# Mutating a minibinder against a Giardia glutamine amidotransferase domain

The binder covered a patch of loops and helices on a putative glutamine amidotransferase type 1 domain protein from Giardia. The middle of this surface was largely nonpolar, with lysines and acidic residues at its edges.

Target sequence: MPSALVCVVEGFEPIECVTVVDVLRRGGVSVTLAGTEKVQKGAHGVTVHTDALVSEISNTLYDAIVLPGGPGWKEMQTNGVIKALTENHSRHGKWVMAICAAPSASLASWGLLKDKRATCYPAMKDGLVANGAQFVDEPVVVDGKFLTSQGPATALLFAVKALELLVTPEKHAEVTKGMLLHLIDK

Starting binder, 66 residues: QKESPEEIDEYDEQLNGMFGVFQYFDPEERKQIKKDLKKIRDKYPDDPLGRMIARMDYLYEKQKKR

Predicted starting complex, target first:
Amino acid sequence: MPSALVCVVEGFEPIECVTVVDVLRRGGVSVTLAGTEKVQKGAHGVTVHTDALVSEISNTLYDAIVLPGGPGWKEMQTNGVIKALTENHSRHGKWVMAICAAPSASLASWGLLKDKRATCYPAMKDGLVANGAQFVDEPVVVDGKFLTSQGPATALLFAVKALELLVTPEKHAEVTKGMLLHLIDK
Amino acid sequence: QKESPEEIDEYDEQLNGMFGVFQYFDPEERKQIKKDLKKIRDKYPDDPLGRMIARMDYLYEKQKKR
């Protein structure tokens, strides 16, 4: 059974977080939603209950670590536990996935995207470039073991690609059919 | 990579959306935020990275102070 860690901080983007958790769980991925608090306040008045604190699973490896963005970008950027978790997953060849602010403010700022093609919230692209990444203006980008995406409107595409990378093609097709993906897929 | 004036305006609007400027601030506060973002733009005319960081820091702090 594939496993994924989704990390949130105060100010996380609810669309990006909930969409990826939902889609991956539909595919049978064992998803741990971890935060800096058990009841995590996000952006736009949305609050979620987490499964764990990031401090409680700081030494656990998953098949993927997933970092949503949002206005809380500084809380994630400066969180030493999430940084160490992300670095450890990358070091062990696990998937590192990020969307919106996180590819620029977290992955790139931590030095993880040097010489990689990546995307992010377009207004933040200079953080990628300054840290040695090539900004690609596409909704979803995969390079090596990094998956990146641009923001709330691309969150479903990000989550569906994450699922494709973690489950069999048969399971992926089953989930996307049940979600009616073809009705919006272009 | 030098941003055009149109790109700078677009990126300011994107960041205003991310930080909920319309959602969390009244019209007087939004007017002040627009002036402050223009001041940041004028302070970093040829430094897109510094301008991006300053805009993000400003909006983050503005939202936290609410």

The binder's first helix lay across the target loops around Pro71 and Tyr121. Its third helix covered target Trp73 and Met124, reaching Lys74 and Glu75 at one end and Asp126 at the other. All structures and outcomes here were computed, and none was measured.

## 1. Q23Y/M56F/K64V

Binder Gln23 hydrogen-bonded to target His44, Met56 touched target Trp73 and Met124, and Lys64 formed a salt bridge with target Glu75. The mutant was predicted to destabilize the complex greatly and was discarded. It could not be placed reliably on the target, leaving the cause unclear.

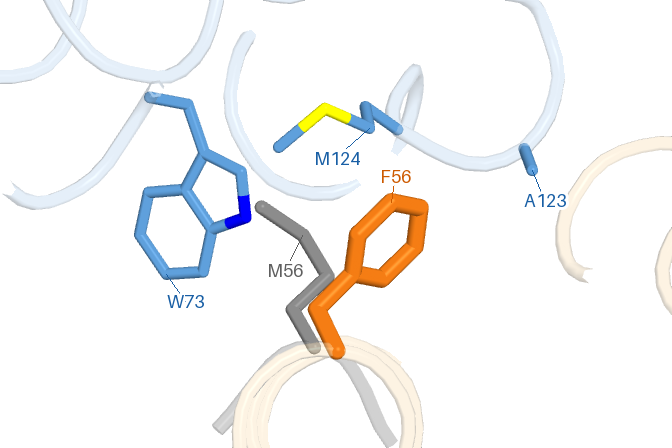
M56F near target Trp73 and Met124, with the old side chain gray, the new one orange and target residues blue. The close-ups each come from a single predicted structure, whose polar contacts are dashed; the text follows the consensus of the predictions, so the two can differ.

## 2. G17A/M18F/P48R

Binder Met18 rested against target Gly70, Pro71 and Tyr121, while Gly17 and Pro48 grazed target His44 and Asp126, respectively. Predicted to be advantageous, this mutant became the best design so far.

Phe18 kept the methionine's contacts and added target Cys100 and Met124. Arg48 formed a salt bridge with target Asp126, despite the nearby positive Lys125, and Ala17 brushed target Tyr121. Fuller nonpolar packing, charge pairing and alanine's preference for helices may all have helped, but none was isolated.

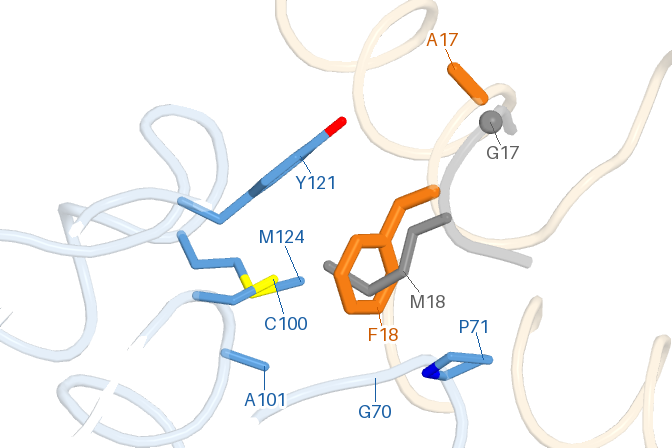
M18F and G17A with target Pro71, Cys100, Tyr121 and Met124.

## 3. Y11E/Q14E/R48P

Binder Tyr11 hydrogen-bonded to target Lys125, Gln14 did so to target Tyr121 and Ala123, and Arg48 paired with target Asp126. The changes were predicted to be severely damaging and were dropped. No dependable binding geometry emerged; perhaps the added negative charge and lost arginine suited the surface around Asp126 poorly.

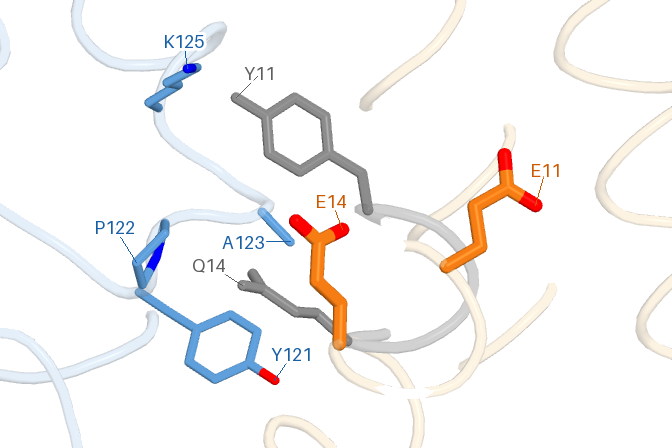
Q14E and Y11E beside target Tyr121, Ala123 and Lys125.

## 4. Q14F/F19W/D57A

Binder Gln14 hydrogen-bonded to the backbone of target Ala123, Phe19 lay against target Pro71 and Trp73, and Asp57 paired with target Lys74. A large predicted destabilization ruled this mutant out. Its placement was uncertain, but lost polar interactions and added bulk were both plausible causes.

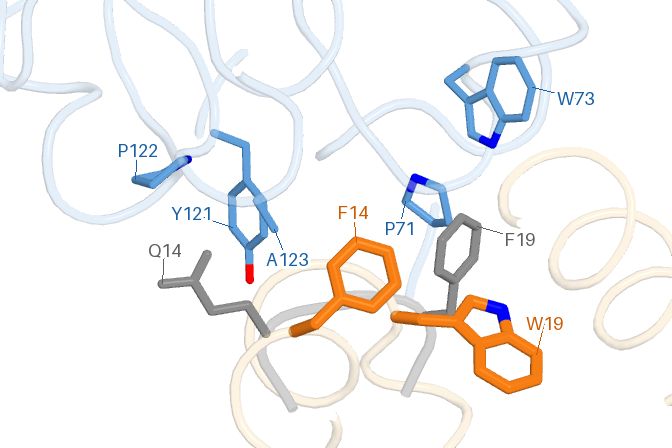
Q14F and F19W, overlaid on the earlier pose, with target Pro71, Trp73 and Tyr121.

## 5. E3Q

Glu3, in the binder's opening loop, sat near the similarly charged target Asp126. The change was predicted to stabilize the complex and was carried forward. Gln3 made only glancing contact with Asp126, so the benefit probably came from relieving repulsion with a neutral side chain of similar size.

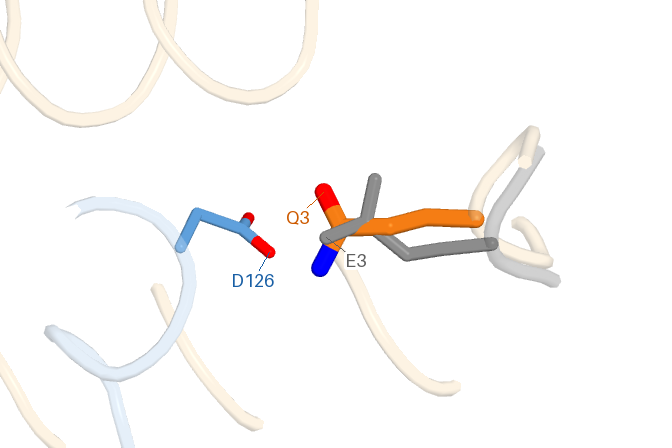
E3Q beside target Asp126.

## 6. F19N/Y60Q/Q63I

Binder Phe19 and Gln63 both touched target Pro71, while Tyr60 lay along target Trp73, Lys74 and Glu75, hydrogen-bonding to the last. This combination was predicted to be highly damaging and was set aside. Its contacts could not be established, though removing two aromatic rings probably cost packing around Trp73.

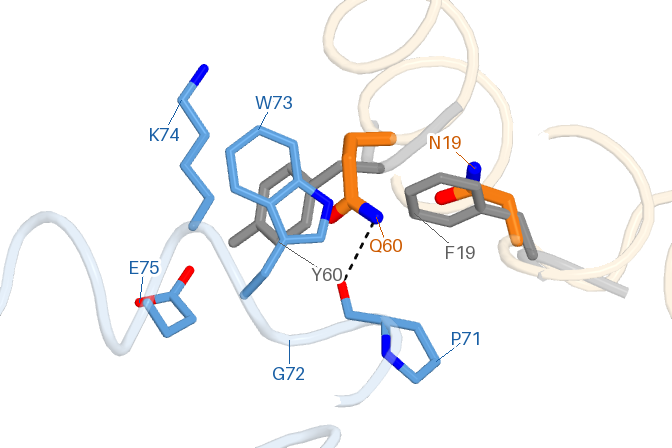
Y60Q and F19N with target Pro71, Trp73 and Glu75.

## 7. M56W

Binder Met56 nestled against target Trp73 and Met124, with a backbone hydrogen bond to the former. This change alone was predicted to destabilize the complex greatly, so methionine stayed. No trustworthy pose resulted; the rigid indole was probably too large for a space that suited a flexible chain.

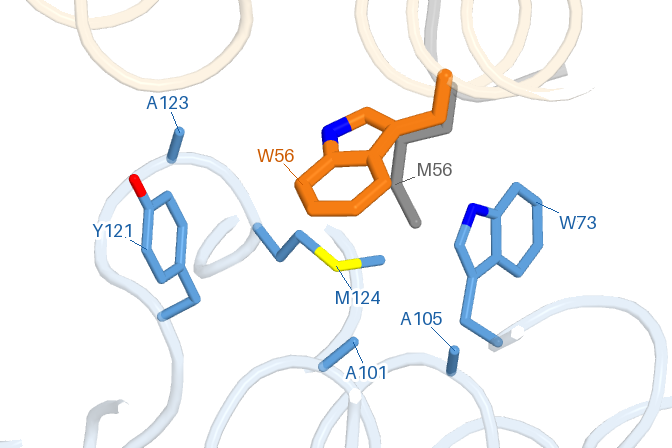
M56W among target Trp73, Ala101, Ala105 and Met124.

## 8. Y11E/F18Q/M56W

Binder Tyr11 touched target Pro122, Ala123 and Lys125, Phe18 occupied the pocket around target Cys100, and Met56 met target Trp73 and Met124. The mutant was rejected as severely damaging in the prediction. Its position was unresolved, and since M56W had been harmful alone, it revealed little about the other changes.

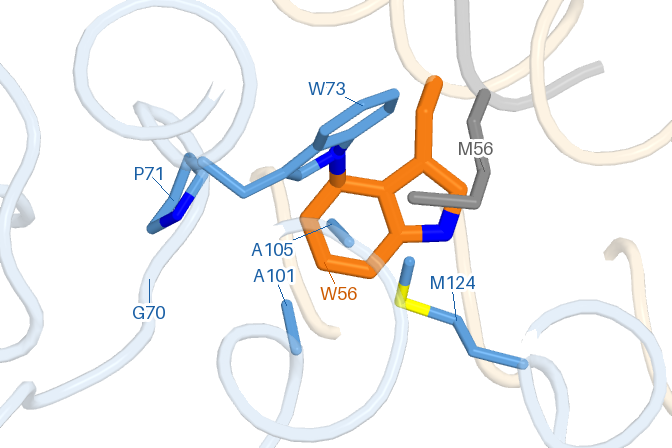
M56W with target Pro71, Trp73 and Met124.

## 9. Y11E/F18Y/R48P

Binder Tyr11 hydrogen-bonded to target Lys125, Phe18 filled its pocket, and Arg48 paired with target Asp126. Strong destabilization was predicted, and the best design so far stood.

Tyr18 hydrogen-bonded to the backbone of target Gly70 but lost Pro71. Glu11 paired with target Lys125 yet approached the negative Asp126, and the salt bridges from binder Glu7 and Arg48 disappeared. The new bonds apparently failed to offset the lost pairing, the repulsion or the cost of burying a hydroxyl.

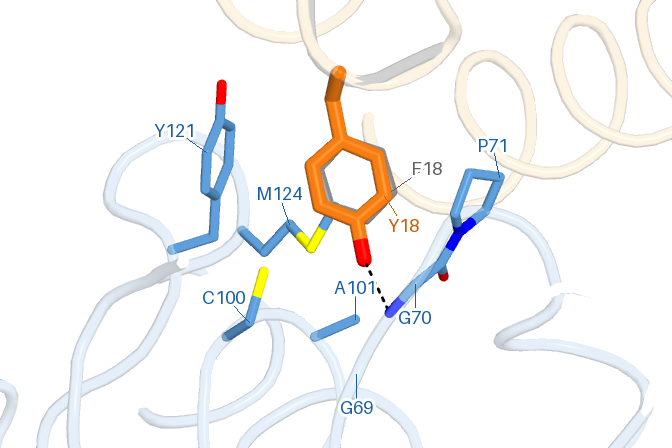
F18Y among target Gly70, Cys100, Tyr121 and Met124.

## 10. R48N/D57E/Y60E

Binder Arg48 and Asp57 formed salt bridges with target Asp126 and Lys74, and Tyr60 covered target Trp73 through Glu75. The changes were predicted to be damaging and were not kept. Glu57 preserved its bridge, but Asn48 could not, and Glu60 put negative charge beside target Glu75. Poorer charge matching and the missing ring were likely reasons.

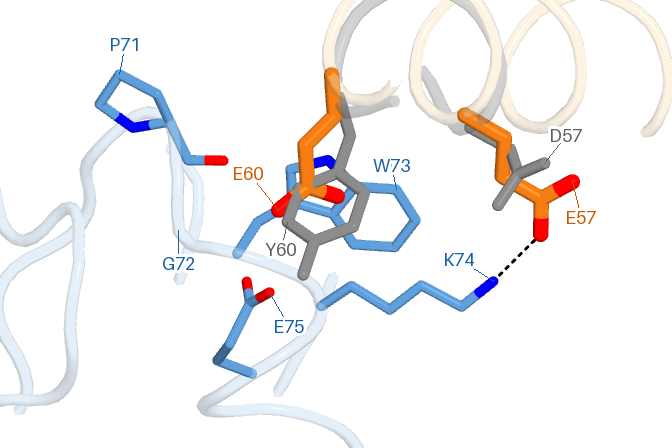
Y60E and D57E near target Trp73, Lys74 and Glu75.

## 11. E10K/Y11D/N16T

Binder Glu10 and Asn16 had no consistent target contact, whereas Tyr11 touched target Pro122, Ala123 and Lys125. The mutant was predicted to stabilize the complex and became the best design so far. Asp11 retained only Ala123, Lys10 and Thr16 found no lasting partners, and binder Glu7 lost its bridge to Lys125. These contacts did not explain the gain.

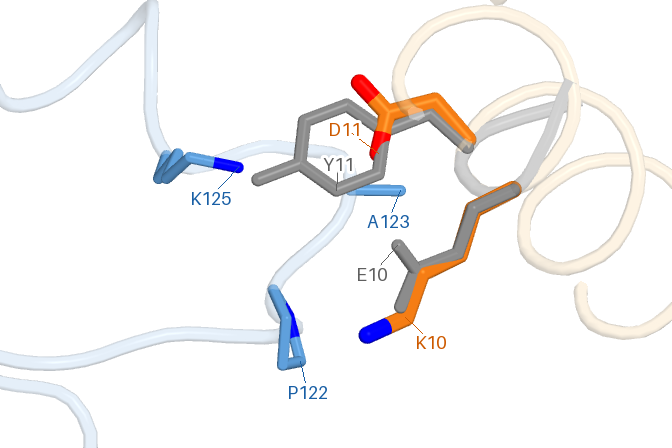
Y11D and E10K with target Pro122, Ala123 and Lys125.

## 12. Q63R

Binder Gln63 leaned against target Pro71. Arginine was predicted to be tolerated, with essentially no effect, and was not adopted. It touched the same proline without gaining a salt bridge, suggesting that either long side chain could serve.

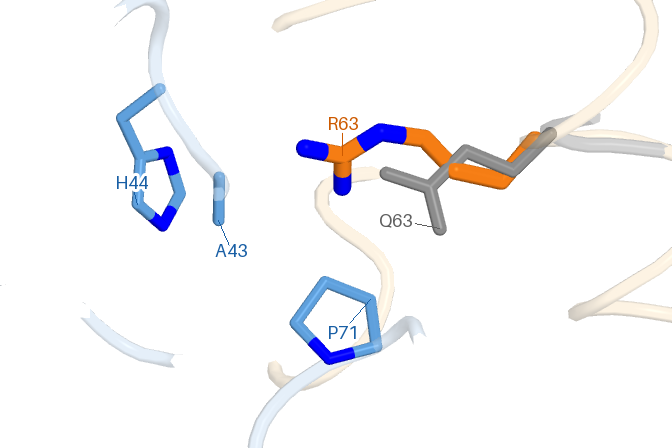
Q63R near target His44 and Pro71.

## 13. L15W/F18K/K64N

Binder Leu15 contacted target Ala123 and Met124, Phe18 sat in the adjoining pocket, and Lys64 paired with target Glu75. Predicted to be very damaging, the mutant was dropped. It had no reliable bound arrangement. A charge at the nonpolar pocket, crowding at position 15 or the lost salt bridge could have been responsible.

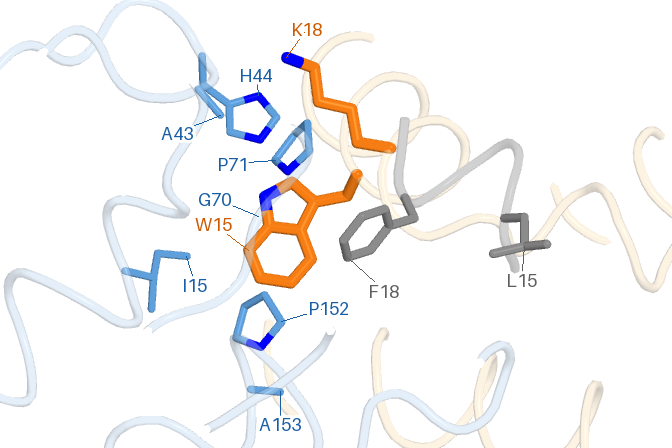
F18K and L15W with target His44, Gly70 and Pro71.

## 14. M56I

Binder Met56 spanned target Trp73 and Met124. Isoleucine was predicted to destabilize the complex and was rejected. It kept Trp73 but lost Met124, probably because its branched chain lacked methionine's reach.

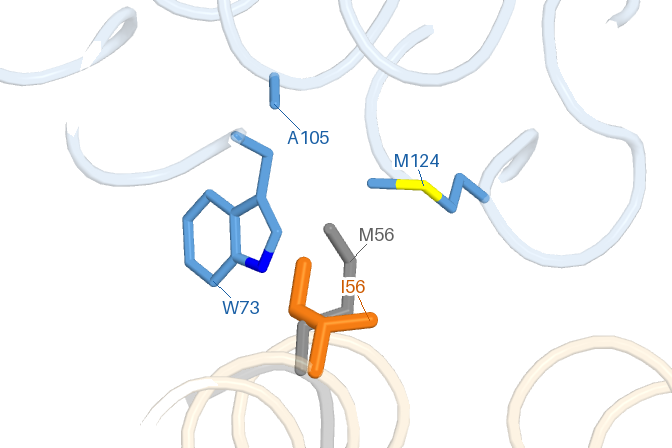
M56I with target Trp73, Ala105 and Met124.

## 15. L15V

Binder Leu15 rested on target Ala123 and Met124. The change was predicted to be damaging, so leucine remained. Val15 only skimmed Ala123 and no longer reached Met124, suggesting that the shorter side chain left a gap.

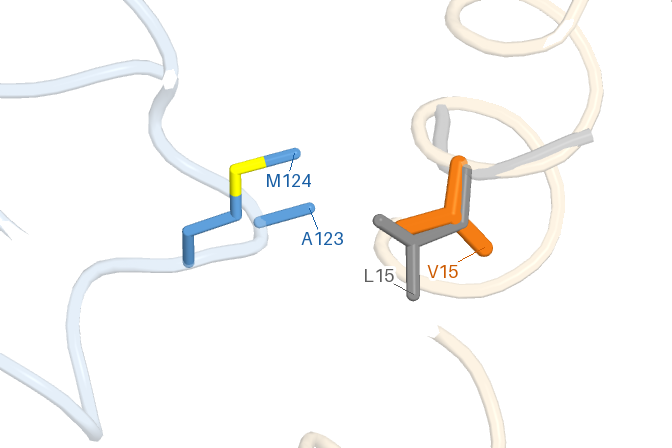
L15V beside target Ala123 and Met124.

## 16. D11E/F18N/R48P

Binder Asp11 touched target Ala123, Phe18 filled the pocket by target Cys100, and Arg48 paired with target Asp126. The complex was predicted to be greatly destabilized, and nothing was carried forward. The pose was too uncertain to read, but losing the ring and the salt bridge seemed likelier causes than lengthening the acid.

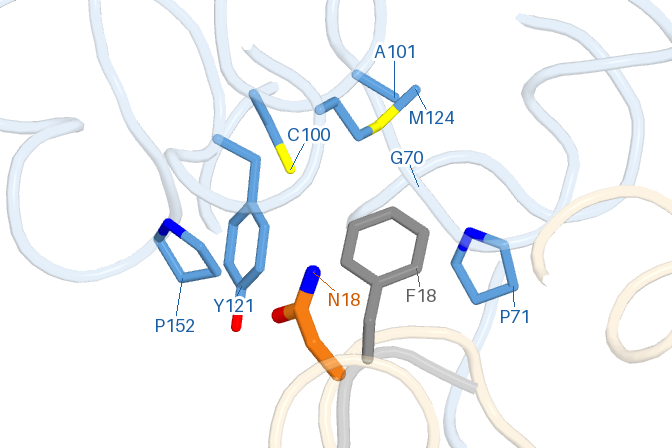
F18N among target Pro71, Cys100, Tyr121 and Met124.

## 17. L15A/F18N/Q23E

Binder Leu15 and Phe18 shared target Met124, while Gln23 by now had no regular partner. These changes were predicted to be severely damaging and were discarded. No convincing placement was found; shrinking neighboring hydrophobic side chains probably removed much of the first helix's packing against the target.

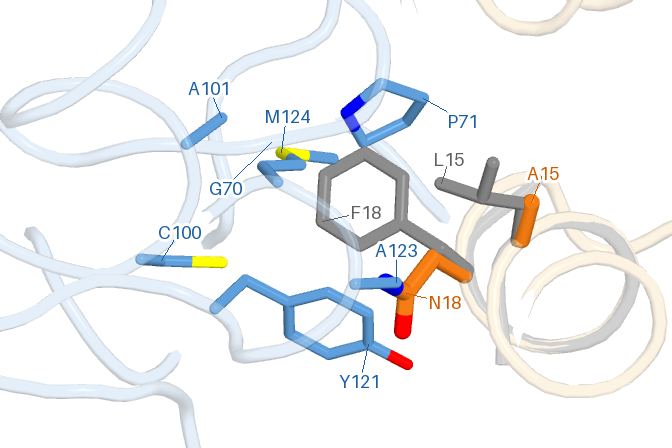
F18N and L15A, overlaid on the earlier pose, with target Cys100, Tyr121, Ala123 and Met124.

## 18. Q14S/F18L/L49H

Binder Gln14 engaged target Tyr121 and Ala123, Phe18 occupied its pocket, and Leu49 touched target Asp126 and Ala130. The mutant was predicted to destabilize the complex and was not kept. Ser14 lost Ala123, Leu18 retained only target Cys100 and Tyr121, and His49 kept only Ala130. Thinner contact at any of these positions could have contributed.

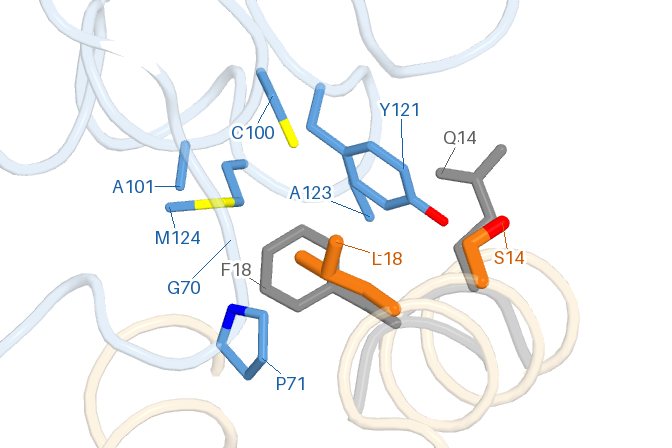
F18L and Q14S with target Cys100, Tyr121 and Ala123.

## The final design and the target's preferences

The overall best was mutant 11, carrying E3Q/E10K/Y11D/N16T/G17A/M18F/P48R. It was predicted to form a far more stable complex than the starting binder, with a confidently modelled interface.

Final sequence: QKQSPEEIDKDDEQLTAFFGVFQYFDPEERKQIKKDLKKIRDKYPDDRLGRMIARMDYLYEKQKKR

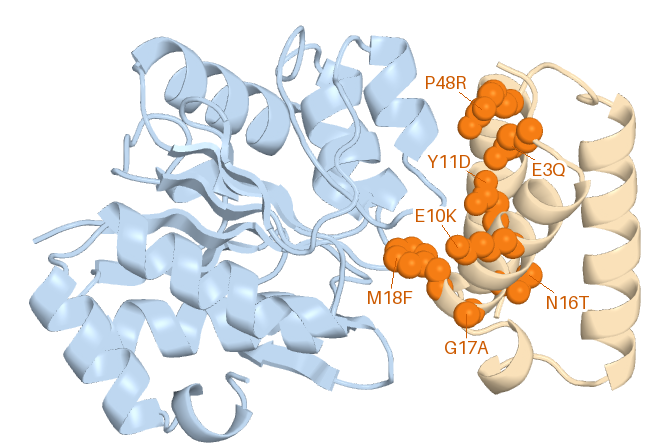
The final complex, with the target pale blue, the binder pale orange and side chains that differ from the start as orange spheres.

The predictions favored a closely fitted hydrophobic center around target Met124. Binder position 56 suited slender methionine over isoleucine or tryptophan, and position 15 suited leucine over valine. At position 18 they favored phenylalanine, reaching target Gly70, Pro71, Cys100, Tyr121 and Met124, although this position never changed alone.

Around that center, the favored design kept binder Phe19 and Tyr60 against target Trp73, and binder Gln14 hydrogen-bonded to the backbone of target Ala123. Its edge charges complemented the target's: Arg48 with target Asp126, Asp57 and Glu61 with target Lys74, and Lys64 with target Glu75. Support for these came only from modelled contacts and combined changes. Binder position 11 did not require an aromatic ring, and position 63 tolerated arginine.

The predictions argued against shortening or overfilling the central side chains, putting polar groups at binder position 18, and placing acids close to target Asp126 or, less certainly, Glu75.